Target, a bacterial SnoaL-like domain-containing protein: MSLEILEAKEAIREVIDMFSTLEIDVPAQMKYFTEDAHVMVHMGGKLVMDIKGRDELEKQFSAFTGGIKAAHHMNGQQVITIDGDTAVDVHYCRAALVTEEDGHDVVSDNYIRYTDKLVCVNGEWKISERDQHFVITKKQTL

Starting design, an 85-residue minibinder: MKKKKRKLFLVLVFENGEEELEAIRKIKEEAAAIQGQIVETEEELKKNLAAVGDLVKKYLPGYTFEVEPIFYMKAVFVVVNLKKK

The site comprised a target strand running from Lys46 to Met49, a helix bearing Ala63 and Phe64, and a largely hydrophobic surface including Met43, Leu97 and Phe134. The binder met it with three strands and a loop. All structures were computed, and each effect came from comparing predicted interfaces rather than from measurement.

## Candidate 1

F14Y/E68D/I70R changed Phe14, which grazed target Leu47; Glu68, salt-bridged to target Lys46; and Ile70, against target Lys46 and Val48. The binder was now predicted to bind less readily. No reliable pose emerged, but the shorter acid may have weakened the bridge while arginine repelled the lysine.

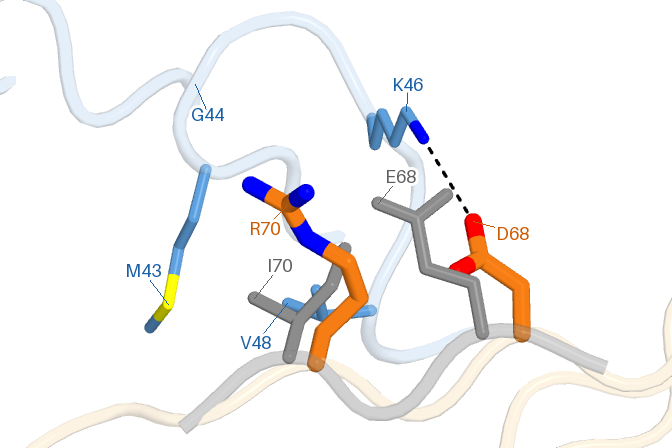
I70R and E68D (old side chains gray, new orange) beside target Lys46 and Val48 (blue). Throughout, dashed lines are the polar contacts of just the one model drawn; the text goes by what most predictions agree on, which may be fewer bonds.

## Candidate 2

F9Y/E15M/F77L replaced Phe9, on target Ala63; Glu15, hydrogen-bonded to the target Leu47 backbone; and Phe77, on target Met43, Val48 and Met49. The variant was expected to bind more weakly than the running best, still the starting design. Its placement was uncertain; leucine perhaps covered the hydrophobic patch less fully.

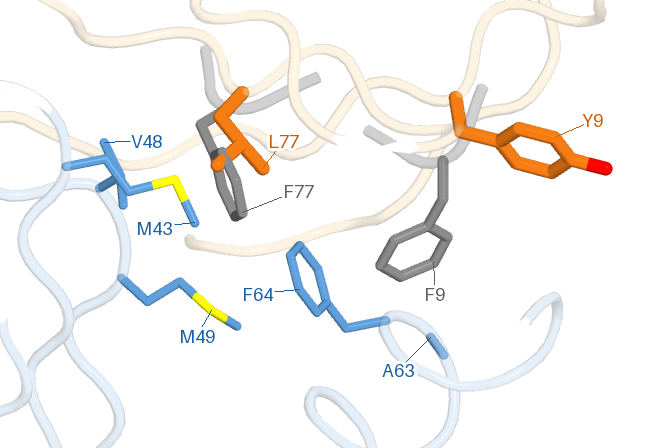
F77L and F9Y with target Met43, Met49 and Ala63.

## Candidate 3

F9I/V13I/M73Y altered Phe9, on target Ala63; Val13, along target Leu47 to Met49; and Met73, among target Phe64, Ile68, Leu97 and Ser108. The predicted outcome was a large loss of affinity. No dependable pose resulted, possibly because a rigid ring fitted poorly where flexible methionine had sat.

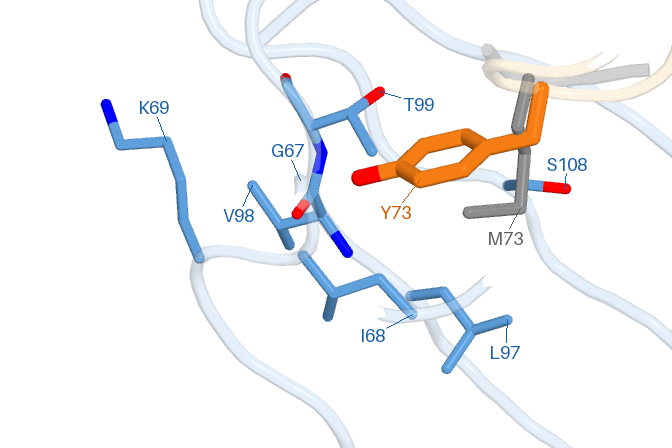
M73Y laid onto the earlier pose, near target Ile68, Leu97 and Ser108.

## Candidate 4

K4R/N16D/Y72F changed two loop residues without steady contacts, plus Tyr72 in the third strand. Its ring lay against target Met43, Phe64, Asn110, Phe134 and Thr137, and it hydrogen-bonded to target Ser108 and Asn110. With these substitutions in place, predicted affinity was much higher, and this became the running best.

Phe72 kept the packing without the hydrogen bonds, while Arg4 formed salt bridges with target Glu101 and Asp102, although near target Lys139. Asp16 made no steady contact. Binder Lys7 gained packing and a backbone hydrogen bond at target Ala63, and Phe9 reached target Met49, whereas Val13 lost target Val48 and Met49. The new charge pairs, or no longer burying a hydroxyl, may have helped; their effects were not separated.

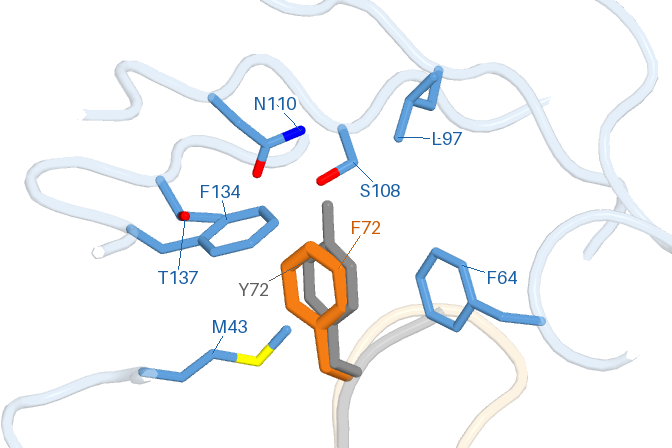
Y72F among target Phe64, Ser108, Asn110 and Phe134.

## Candidate 5

F72V/K74L/A75L replaced the enclosed Phe72 ring; Lys74, which touched target Thr99 and hydrogen-bonded to the target Glu100 backbone; and Ala75, on target Phe64. The substitutions sharply reduced modelled affinity. The complex was poorly defined; valine plausibly left a cavity while Leu75 crowded the target.

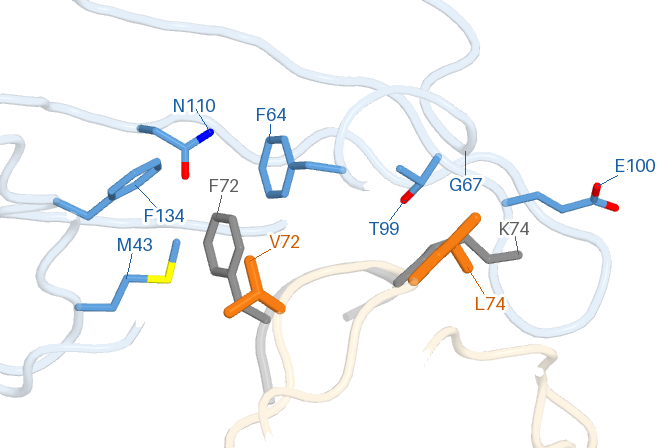
F72V and K74L with target Phe64, Thr99 and Glu100.

## Candidate 6

K3R/F9Y/K28E changed two lysines that brushed target Asp102 and Asp50, respectively, and Phe9, against target Met49, Ala63 and Phe64. Benchmarked against the running best, the variant ranked far lower for predicted binding. Tyr9 only skimmed its neighbors, Arg3 and Glu28 made no steady contacts, and binder Lys7 lost its hydrogen bond. The added hydroxyl may have suited this nonpolar patch poorly.

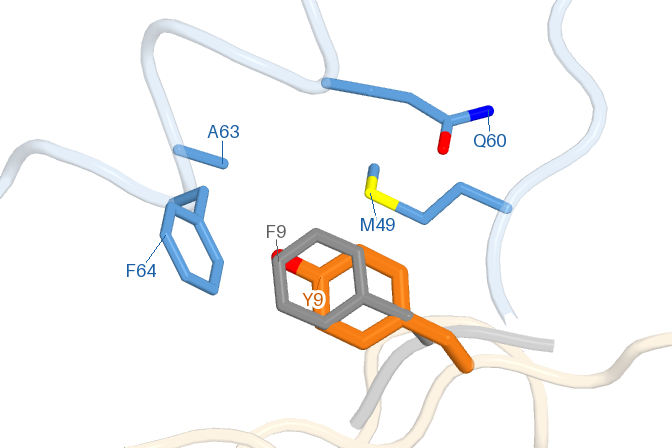
F9Y beside target Met49, Gln60, Ala63 and Phe64.

## Candidate 7

V13I/F72Y/K74G enlarged Val13, on target Leu47, restored the hydroxyl near target Asn110, and removed the side chain touching target Thr99. The binder was now predicted to bind far less readily. It could not be placed confidently; glycine may have loosened the loop, compounding any cost of the hydroxyl.

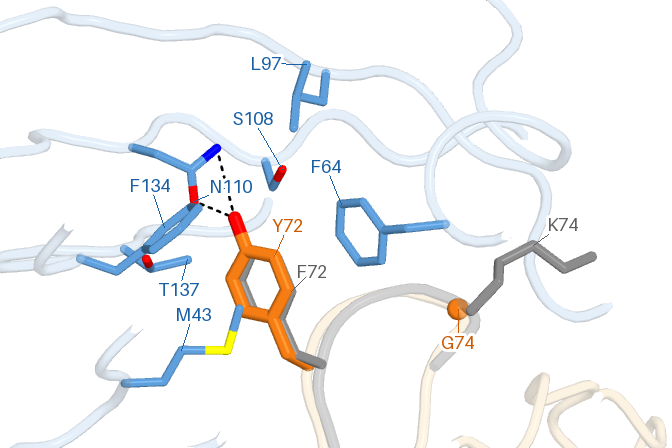
F72Y and K74G with target Leu97, Ser108 and Asn110.

## Candidate 8

F9W/V11L/E19Q changed Phe9, on target Met49, Ala63 and Phe64; Val11, on target Val48 and Met49; and Glu19, salt-bridged to target Lys52 near Asp50. The variant was expected to bind much more weakly. Yet Trp9 added target Gln60 and Leu11 added target Leu47, and although Gln19 disengaged, binder Glu18 took over the bridge. Binder Lys7 lost its packing on target Ala63, but the contacts did not readily explain so large a decline.

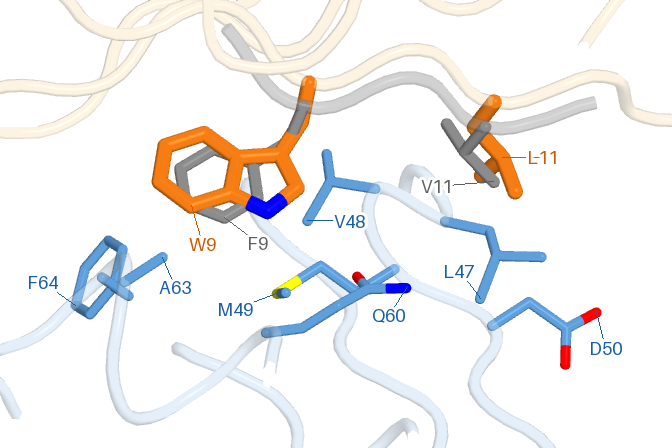
F9W and V11L with target Leu47, Met49, Gln60 and Phe64.

## Candidate 9

F72H/M73A/K74A altered three consecutive residues whose partners included target Phe134, Leu97 and Thr99, respectively. The computed outcome was a large loss of affinity, with no trustworthy pose. A more polar ring and two truncations probably removed much of the hydrophobic packing.

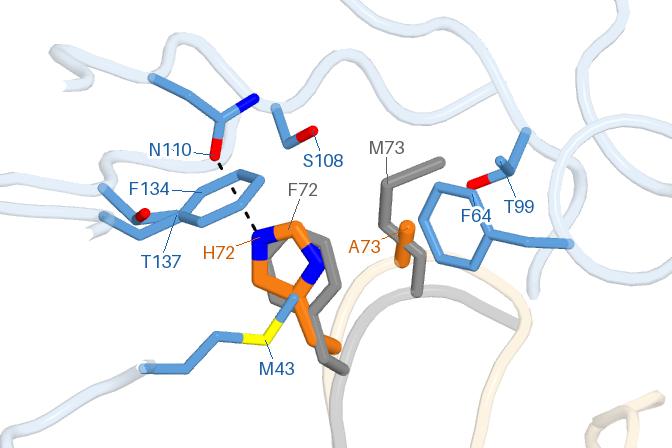
F72H and M73A near target Phe64, Ser108 and Phe134.

## Candidate 10

K28Y/M73R/F77Q replaced Lys28, grazing target Asp50; Met73, on target Ile68, Leu97 and Ser108; and Phe77, on target Met43, Val48, Met49 and Phe64. Once these were introduced, predicted affinity was much lower. The pose was unresolved; burying charged or polar groups against hydrophobic side chains was probably costly.

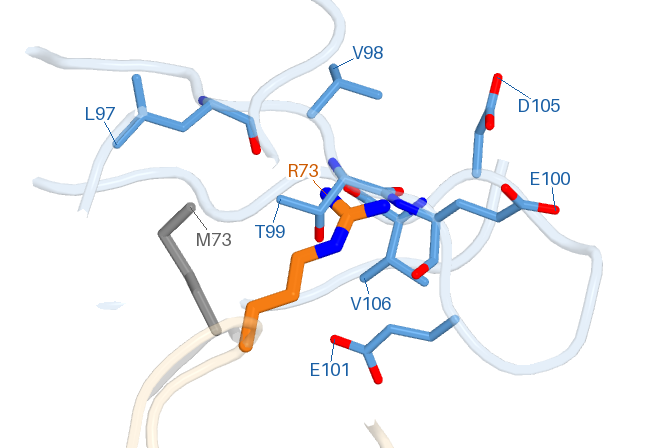
M73R superimposed on the earlier pose, near target Leu97, Thr99 and Glu101.

## Candidate 11

F9V/F72Y/M73Y shrank Phe9, beside the target helix, and put tyrosines at the positions facing target Phe134 and Leu97. The substitutions greatly reduced computed affinity. No convincing pose was found; as in candidate 3, losing the ring at position 9 and adding one at 73 may have spoiled the fit.

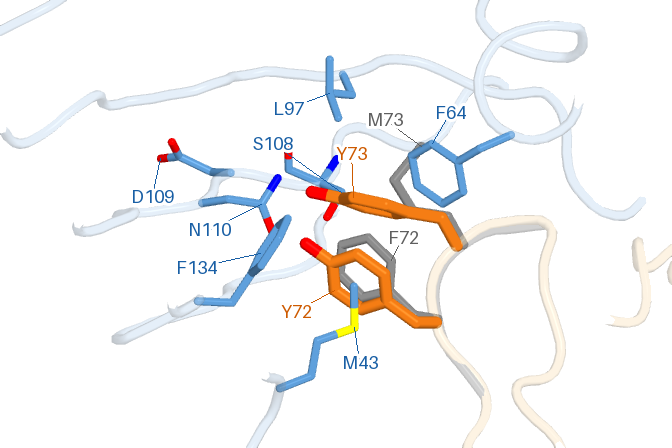
M73Y and F72Y laid onto the earlier pose, with target Leu97, Asn110 and Phe134.

## Candidate 12

K3H/V11Y/V79W changed Lys3, just reaching target Asp102, and two strand valines that shared target Val48. The variant ranked far below the running best for predicted binding. Its position was uncertain, but the aromatic rings were probably too bulky beside the target strand.

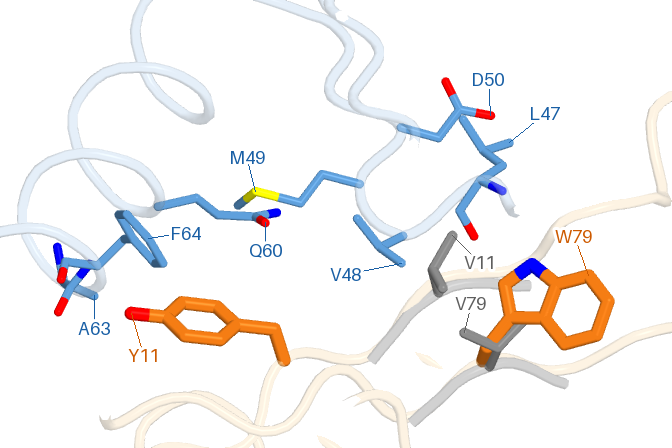
V11Y and V79W overlaid on the earlier pose, beside target Val48 and Met49.

## Candidate 13

V11M/E19D/F77M replaced two residues contacting target Val48 and Met49 and shortened the acid paired with target Lys52. The binder was now predicted to bind much less readily, without a settled pose. Flexible methionines may have matched this surface less well than a branched valine and a flat ring.

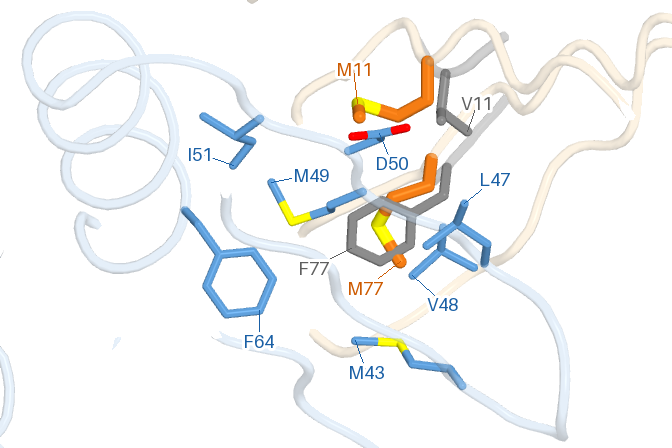
F77M and V11M with target Met43, Val48 and Met49.

## Candidate 14

K7G/I70L/M73Q changed Lys7, hydrogen-bonded to target Ala63; Ile70, on target Lys46 and Val48; and Met73, beside target Leu97. Much weaker binding was expected than for the running best. No new contacts could be assigned reliably; a looser first strand and a polar amide at position 73 were possible causes.

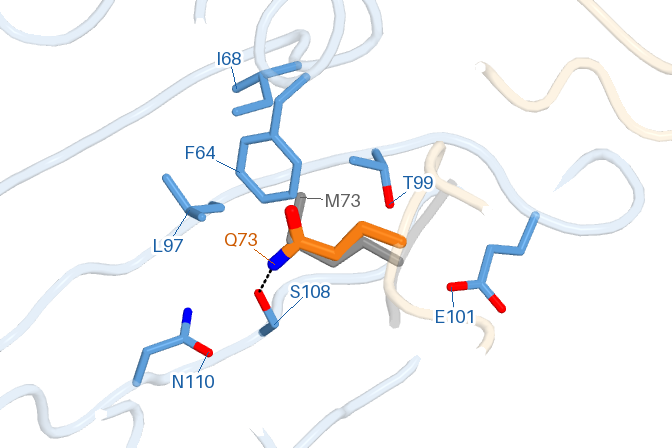
M73Q among target Ile68, Leu97 and Ser108.

## Candidate 15

E19M/F72K/F77G removed the partner of target Lys52 and both rings contacting target Met43. The predicted outcome was a steep fall in affinity. The binder lacked a reliable placement, probably because a charge and a gap had replaced central hydrophobic contacts.

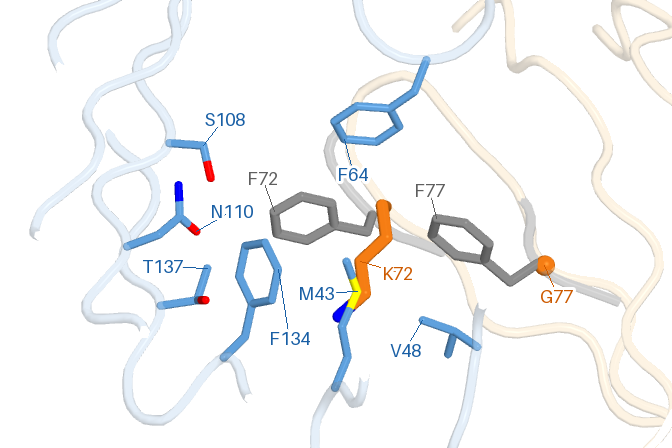
F72K and F77G laid onto the earlier pose, near target Met43, Phe64 and Phe134.

## Candidate 16

K3G/G36F/A51T changed Lys3, which brushed target Asp102, and Gly36 and Ala51, in the second strand and second helix, neither with steady contacts. With these in the sequence, predicted affinity was much higher, and the variant became the running best. Phe36 lay against target Gln60 and Ala63, and binder Met73 regained target Phe64. Gly3 and Thr51 made no steady contacts, so wider coverage of the target helix was the likeliest explanation, although G36F was not tested alone.

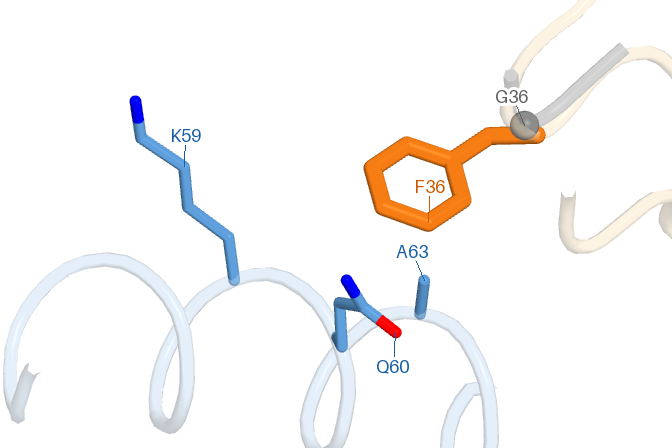
G36F beside target Lys59, Gln60 and Ala63.

## Candidate 17

V11S/F36E/V39G replaced Val11, on target Val48 and Met49; Phe36, on target Gln60 and Ala63; and Val39, which had no steady partner. The substitutions strongly reduced modelled affinity. Ser11 hydrogen-bonded to the target Val48 backbone, but Glu36 and Gly39 made no steady contacts, and Met73 lost target Phe64. The hydrogen bond apparently could not offset the lost packing.

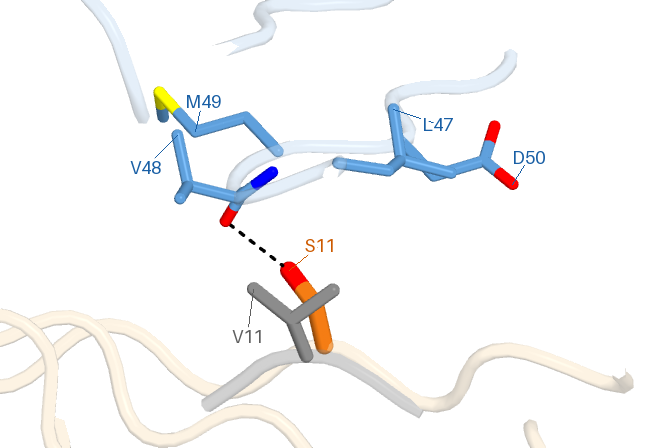
V11S beside target Val48 and Met49.

## Final design

Candidate 16 was the best overall, carrying K3G/K4R/N16D/G36F/A51T/Y72F. Its interface was confidently modelled, and its predicted binding far exceeded that of the start.

Final sequence: MKGRKRKLFLVLVFEDGEEELEAIRKIKEEAAAIQFQIVETEEELKKNLATVGDLVKKYLPGYTFEVEPIFFMKAVFVVVNLKKK

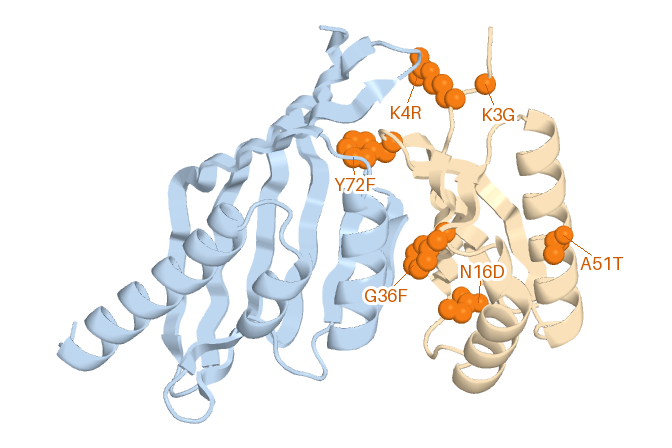
The final complex, with the target pale blue, the binder pale orange and side chains differing from the start as orange spheres.

Because substitutions came in groups, the preferences at single positions remained inferences. The predictions favored a hydrophobic center on the binder: Phe72 and Phe77 against target Met43 and Phe64, flexible Met73 against target Leu97, and small Ala75 alongside. They favored Phe9 and Phe36 over the target helix, and compact, branched Val11, Val13, Ile70 and Val79 along the target strand. At the rim, binder Arg4, Glu19 and Glu68 paired with target Glu101, Lys52 and Lys46, respectively, while Lys7 and Lys74 hydrogen-bonded to the target backbone. The predictions disfavored variants that put polar or charged groups into the hydrophobic center, shrank its rings, placed tyrosine at position 73, or enlarged the valines facing the target strand.